Biochemist: How does a binder grip a mostly helical surface where hydrophobic side chains lie among charges of both signs? It has to cover the oily parts without stranding a charge away from water. Our target is an addiction module toxin of the RelE/StbE family, from Actinomycetes: MKIIFDTQFQADLRRLLRENPSIKHELEDLIDSIYEFEEVPESYNPHQLSHPRGMYSGYWELHLQEGKFDVILIYNYRYNIPVIRFVRIGSHNNLFHNGHR

The starting binder is a nanobody: QVQLVESGGGVVQPGRSLRLSCAASGFTSGRGYMGWYRQAPGKQRELVASINLGSGSTNYADSVKGRFTISRDNSKNTMYLQMNSLKPEDTAVYYCARALAGFDLADEDFLYWGQGTQVTVSS

Here is the predicted structure of the unmutated complex.
């Protein structure tokens, strides 16, 4: 399994880490789990985004910090291709502020 | 829970050697990059040596190439920097760093850092 970090994801992450440094440790745990199990663990509540006209329709969303805070990660994954692409990270409000999901 | 602890710094005369150690804990993956940075007084922090934990591939700054050797002990989760033929310009605080899994060492914002260990090379 290979994980790709989009340029926009890296910018999001840099901004988020300034406000919430603990995310670094949780992201490490997520990444390690993906490499070990070859999938996103269900504890991160992964689900596919299905809004027909949303910017990220067909992409996936997972939750960090056990859902206690609004920190989500948007990723792209295609069946039978061992690549997960991390696209965005942040609060649901910040990532979907323009009304699309 | 993720922690990097450096040791082995000290005061030495030019031409002597030191070996720095970095004990890593709280990491579950044996992949990614680790390295040593240094920061001399009044200067920017610079990467001096790196190692890919998976492949064992190493890289060095030109200023230390041939004198410094980065290595690791897979069984103890420990990285080393062997510093030979030390010069006064090697005087700096040396930092162990590990990249967040899947990242390289290029962006300092995505690194875990140790506390640093002082190396002083003076006659």
């Amino acid at each position: 399994m290979k994980i790709i970090f989009d340029t926009q994801f890296q910018a999001d992450l840099r901004r988020l880490l300034r406000e919430n440094p603990s995310i670094k440790h949780e992201l490490e745990d997520l990444i390690d789990s993906i490499y070990e199990f070859e999938e996103v663990p269900e504890s991160y509540n992964p689900h596919q985004l299905s809004h027909p006209r949303g910017m990220y329709s067909g992409y996936w969303e997972l939750h960090l910090q056990e859902g206690k805070f609004d920190v989500i990660l948007i990723y792209n994954y295609r069946y039978n291709i061992p690549v997960i692409r991390f696209v965005r990270i942040g609060s649901h409000n910040n990532l979907f502020h323009n009304g699309h999901r | 829970q993720v922690q990097l602890v450096e040791s082995g710094g000290g005061v030495v005369q030019p031409g002597r050697s030191l070996r720095l150690s970095c004990a890593a804990s709280g990491f579950t993956s044996g992949r990614g990059y680790m390295g040593w940075y240094r920061q001399a007084p009044g200067k920017q922090r610079e990467l001096v040596a790196s190692i890919n934990l998976g492949s064992g591939s190493t890289n060095y700054a030109d200023s230390v190439k041939g004198r410094f050797t980065i290595s690791r002990d897979n069984s103890k989760n420990t990285m080393y920097l062997q510093m030979n033929s030390l010069k006064p310009e090697d005087t700096a605080v040396y930092y162990c760093a590990r990249a967040l899994a899947g990242f390289d060492l290029a962006d300092e914002d995505f690194l875990y850092w140790g506390q640093g260990t002082q190396v002083t090379v003076s006659s």

Structural biologist: All the structures and outcomes here are computed, and none has been measured. Numbering runs sequentially along each chain, without an antibody scheme. At the start, the binder's CDR3 loop supplies most of the contacts, reaching target residues from F5 to I31, while CDR1 meets target D32 and Y35.

Biochemist: If we introduce R31K in CDR1, should we expect the binder to improve?

Structural biologist: No, expect no meaningful change. Arginine rests against target Y35, whereas lysine keeps the charge but finds no lasting contact. That suggests the contact with the ring contributes little. We keep the starting design.

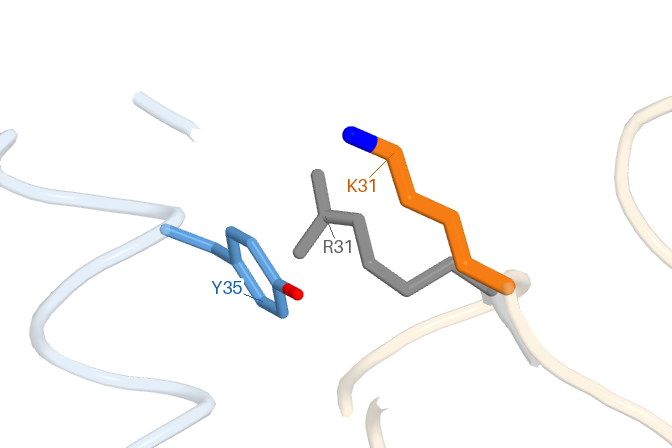
The R31K swap beside target Y35, with the old side chain gray, the new one orange and the target residue blue. Throughout, dashed lines are the polar contacts of just the one model drawn; the text follows the consensus of the predictions, so the two can differ.

Biochemist: Does F103I, in CDR3, leave binding better or worse?

Structural biologist: Worse, by prediction. The phenylalanine lies against target F5 and Q10, and with isoleucine the binder cannot be placed with confidence. A flat aromatic ring may suit that patch better than a smaller, branched chain, though there are no reliable new contacts to inspect. F103 stays.

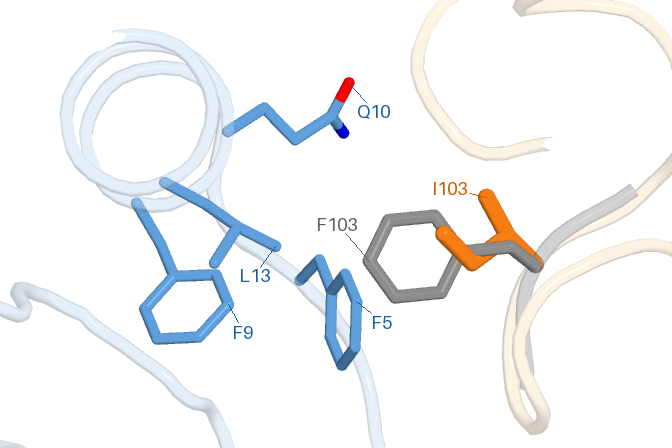
The F103I swap with target F5, F9, Q10 and L13.

Biochemist: Is R98K, also in CDR3, an improvement?

Structural biologist: Yes, a predicted improvement. Arginine has no steady partner on the target, but lysine forms a salt bridge with target E28. The binder's N-terminus adjusts too: Q1 meets target H25, and V2 trades its packing on H25 for a backbone hydrogen bond to it and contact with E28. Lysine's compact charged tip probably fits beside that glutamate more easily. We carry K98 forward.

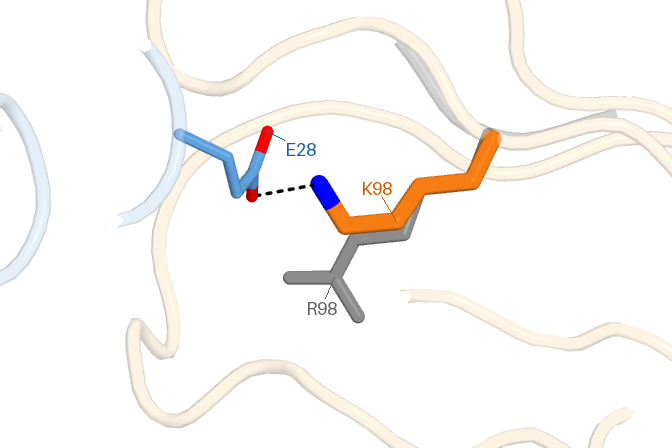
The R98K swap with target E28.

Biochemist: Should we expect a gain from adding D109I in CDR3?

Structural biologist: Yes, improvement is expected. Aspartate touches target R14 and forms a salt bridge with it. Isoleucine gives up the bridge, lies against target R14 and L17, and makes a backbone hydrogen bond to target K24. Either the added hydrophobic contact or the removal of a charge that is costly to take out of water could explain it. R98K/D109I is now the best design so far.

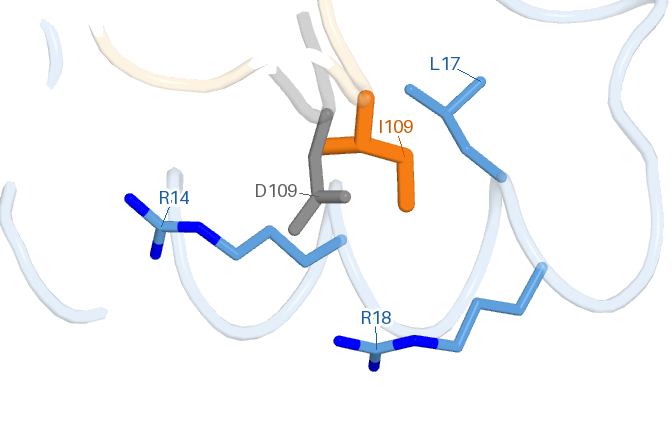
The D109I swap with target R14, L17 and R18.

Biochemist: Tell me whether S29F, in CDR1, makes that design better or worse.

Structural biologist: Neither; predicted binding looks about equal. Serine's backbone hydrogen bond to target D32 disappears, and phenylalanine settles on nothing. Binder T28 also loses a hydrogen bond to D32, while binder R31 gains a salt bridge to it, perhaps in compensation. We keep S29.

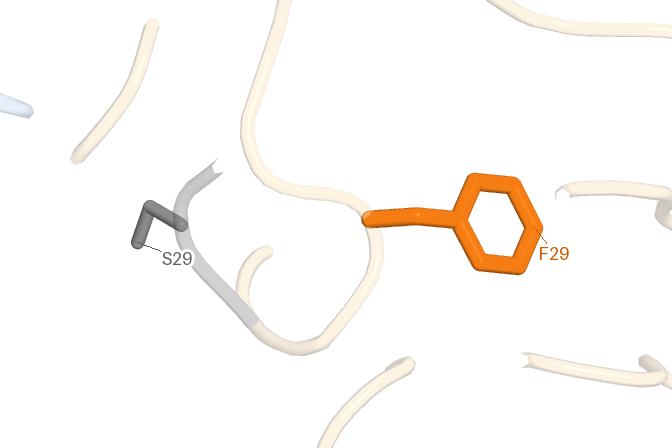
The S29F swap, with the old binder laid onto the new pose and no target residue near enough to draw.

Biochemist: Is I109A an improvement over the best design so far?

Structural biologist: No, it's predicted to be on par. Alanine only grazes target R14, L17 and K24, all of which isoleucine engages. Since trimming the side chain costs so little, the earlier gain probably owes more to losing aspartate than to isoleucine's bulk. I109 stays.

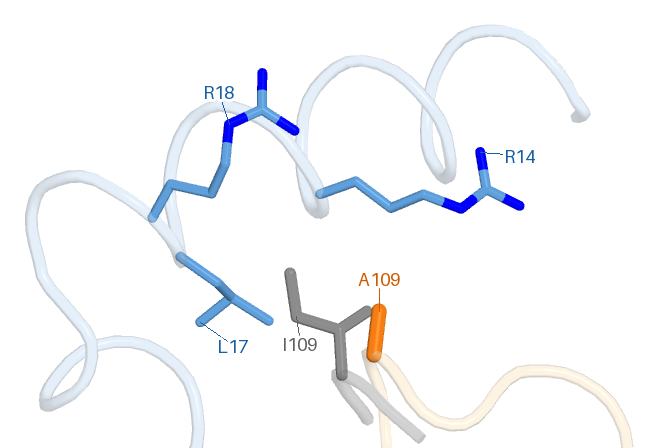
The I109A swap with target R14, L17 and R18.

Biochemist: If we introduce R31M, should the binder improve?

Structural biologist: No, expect much the same binding. Methionine leans on target Y35 as arginine does, and binder S29 picks up a hydrogen bond to target D32. A positive charge seems unnecessary here, but with no gain we keep R31.

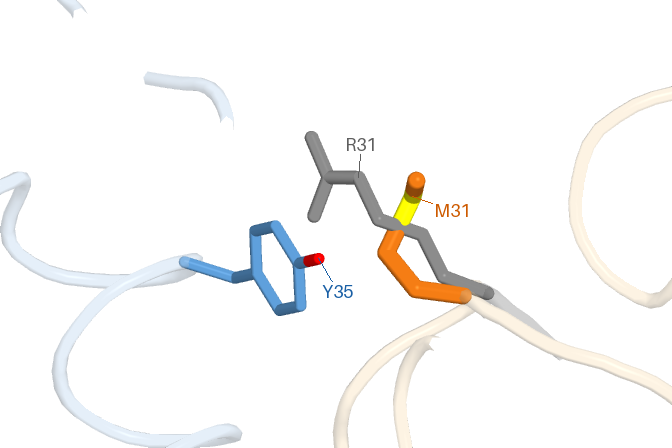
The R31M swap with target Y35.

Biochemist: Does A101K, in CDR3, come out better or worse?

Structural biologist: Neither, in the prediction. Lysine retains alanine's backbone hydrogen bond to target E28 and its contact with target I31, then adds packing against target E28 and Y35 and salt bridges to E28 and D32. Meanwhile binder S29 loses its backbone bond to D32, and binder Y112 lets go of E28. The new interactions may simply displace old ones, so A101 stays.

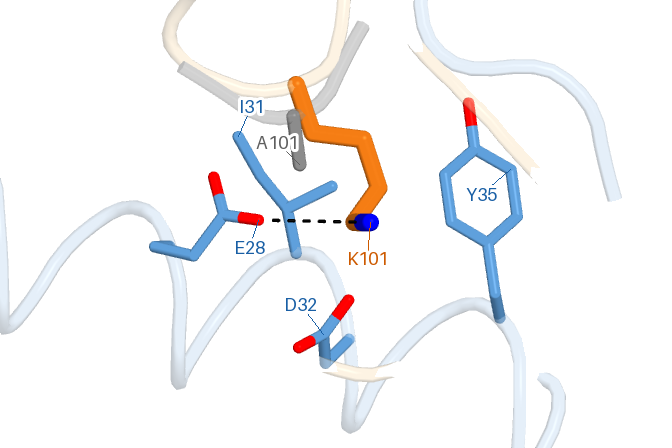
The A101K swap with target E28, I31, D32 and Y35.

Biochemist: Is the R31G design an improvement?

Structural biologist: No, it's a predicted step backward. Glycine loses the contact with target Y35, but so does lysine without penalty, so that alone doesn't explain it. Glycine's extra backbone freedom may loosen CDR1. We keep R31.

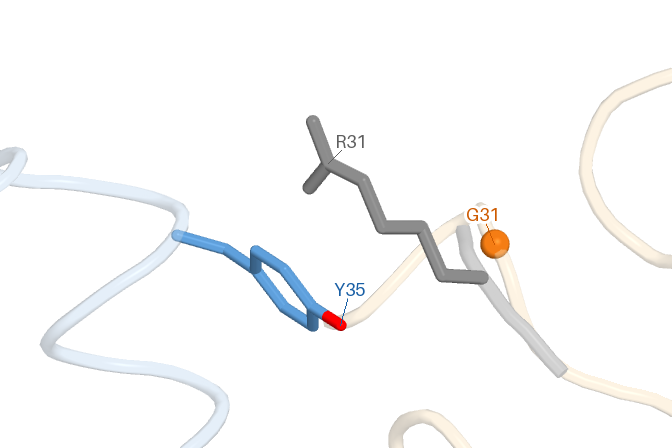
The R31G swap with target Y35.

Biochemist: Should we expect F110I, in CDR3, to help?

Structural biologist: No, expect a large decline. Phenylalanine nestles against L13, R14 and L17 on a target helix, while isoleucine holds no consistent contact. Two leucines and an arginine's hydrocarbon stem offer a broad nonpolar surface, which apparently needs the ring's reach and shape as well as its hydrophobicity. F110 stays.

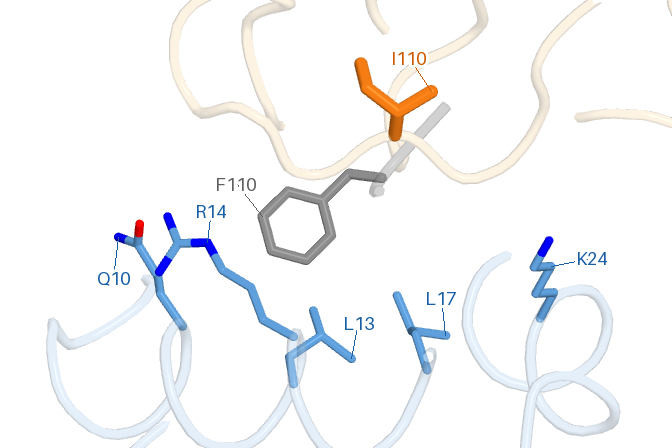
The F110I swap with target Q10, L13, R14, L17 and K24.

Biochemist: Tell me whether R31F leaves binding better or worse.

Structural biologist: Neither; computed binding is about equal. The ring takes over arginine's contact with target Y35, and binder S29 gains a hydrogen bond to target D32. Pairing two aromatics brings no evident advantage at this tolerant position, so we retain R31.

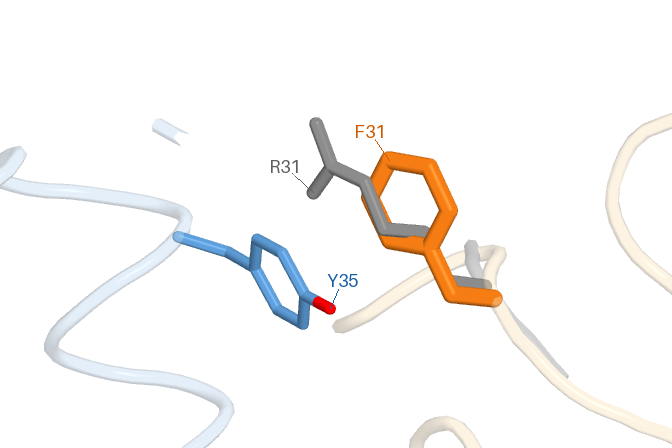
The R31F swap with target Y35.

Biochemist: Is Y112Q, at the end of CDR3, an improvement?

Structural biologist: No, it's predicted to be a big step backward. Tyrosine spreads across target K24, H25 and E28, hydrogen bonding to the K24 backbone and to E28. Glutamine manages only contact with K24 and a hydrogen bond to H25. A flexible polar chain seems a poor substitute for the ring's broad face. Y112 stays.

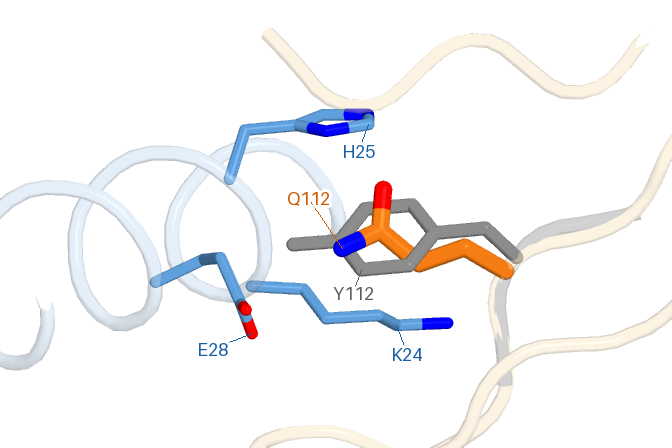
The Y112Q swap with target K24, H25 and E28.

Biochemist: If we put T28R into CDR1, should we expect a gain?

Structural biologist: No, expect no real change. Arginine keeps the backbone hydrogen bond to target D32 and replaces threonine's other bond to it with packing. It also reaches target S33 with a hydrogen bond and target E36 with a salt bridge. Such polar contacts may do little more than repay the cost of shedding water and ordering a long side chain. We keep T28.

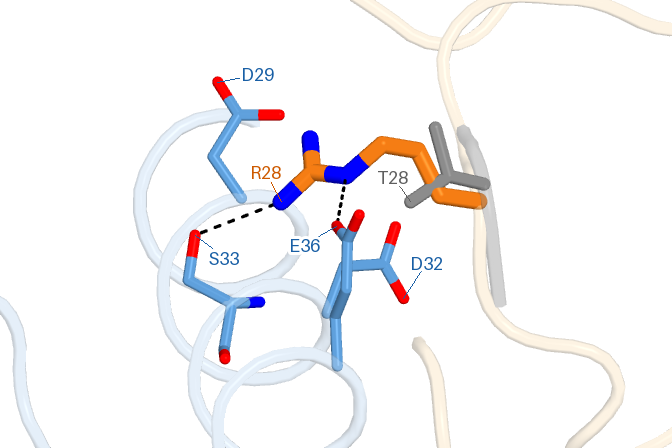
The T28R swap with target D29, D32, S33 and E36.

Biochemist: Is binding better or worse with Y112F?

Structural biologist: Better, by prediction. Phenylalanine still covers target K24, H25 and E28, although both of tyrosine's hydrogen bonds are gone. At target D32, binder T28 gains packing and binder S29 loses its backbone bond. I infer that the ring does the useful work, and that the hydroxyl costs more to bury than its bonds return. F112 joins K98 and I109 in the best design so far.

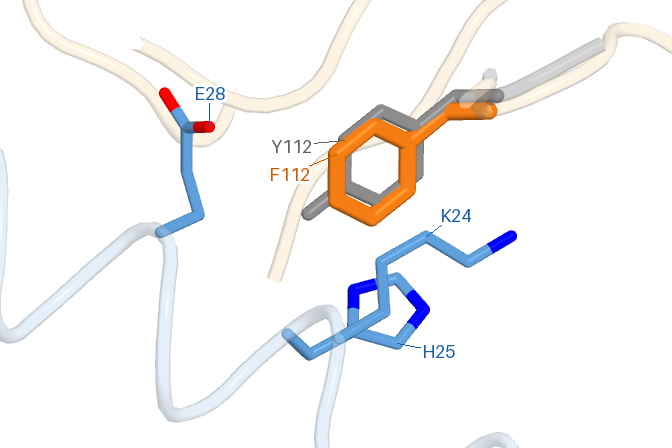
The Y112F swap with target K24, H25 and E28.

Biochemist: Is L100R, in CDR3, an improvement on that?

Structural biologist: No, the prediction is far worse. Leucine sits against target L27 and E28, and the arginine design has no trustworthy bound arrangement. Despite the nearby glutamate, a long charged chain probably cannot fit where a compact hydrophobic one does. L100 stays.

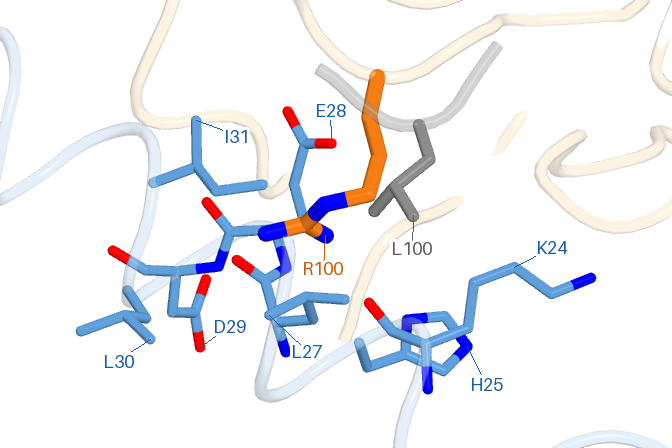
The L100R variant laid onto the earlier design's pose, with target residues including K24, L27, E28 and I31.

Biochemist: Should we expect I109Q to improve the binder?

Structural biologist: No, expect about the same binding. Glutamine keeps the contact with target R14 and the backbone bond to target K24, but loses target L17. Binder S29 gains packing and a backbone bond at target D32 as binder T28 loses its packing there. Another neutral residue does as well as isoleucine, which again points to aspartate as the liability. We keep I109.

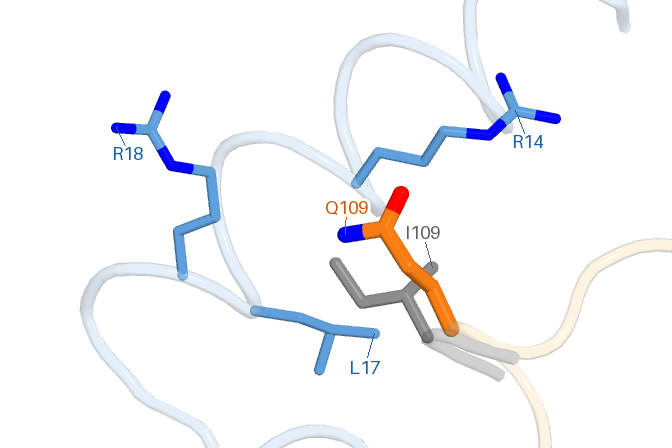
The I109Q swap with target R14, L17 and R18.

Biochemist: Tell me whether F112D is better or worse than the best design so far.

Structural biologist: Worse, as modelled. Aspartate merely brushes target K24 and H25 and loses target E28, whose like charge may repel it. Elsewhere, binder Q1 replaces V2 in hydrogen bonding to H25, and binder S29 gains hydrogen bonds to target D32 while binder T28 loses packing. Those shifts apparently cannot make up for the missing ring. F112 stays.

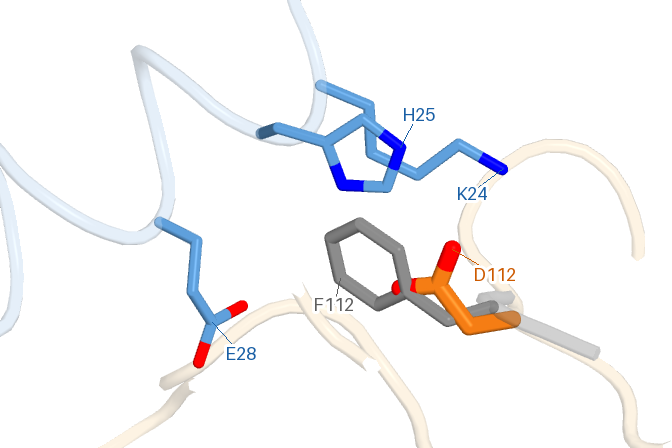
The F112D swap with target K24, H25 and E28.

Biochemist: Which design comes out best overall?

Structural biologist: R98K/D109I/Y112F, which has a confidently modelled interface and is predicted to bind far better than the start: QVQLVESGGGVVQPGRSLRLSCAASGFTSGRGYMGWYRQAPGKQRELVASINLGSGSTNYADSVKGRFTISRDNSKNTMYLQMNSLKPEDTAVYYCAKALAGFDLADEIFLFWGQGTQVTVSS

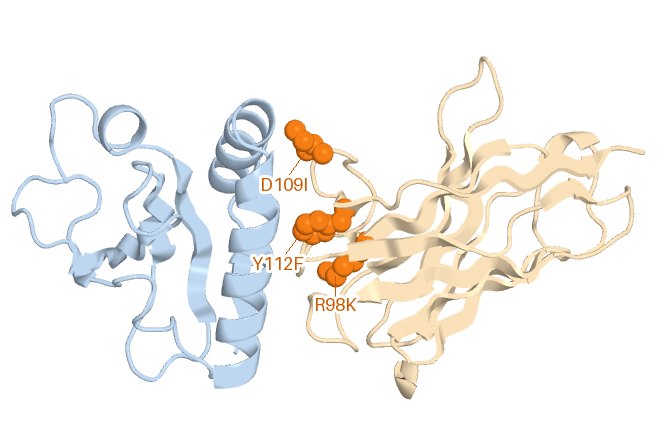
The whole final complex, with the target pale blue, the binder pale orange and the side chains changed by R98K/D109I/Y112F as orange spheres.

Biochemist: So what does this target want from a binder?

Structural biologist: The predictions favor a hydrophobic CDR3 with well-matched shapes. On the binder, that means aromatic rings at 103 against target F5 and Q10, at 110 against target L13, R14 and L17, and at 112 across target K24, H25 and E28, where phenylalanine beats tyrosine. They also favor leucine at 100 beside target L27, lysine at 98 to pair with target E28, and an uncharged residue at 109, whose size seems to matter little. CDR1 is more forgiving, though none of its swaps brings a predicted gain.

They disfavor isoleucine at binder positions 103 and 110, arginine at 100, glutamine or aspartate at 112, aspartate at 109 and glycine at 31. Extra salt bridges from binder positions 28 or 101 leave predicted binding about level, so for all its charges, this site seems chiefly to want its nonpolar surfaces snugly covered.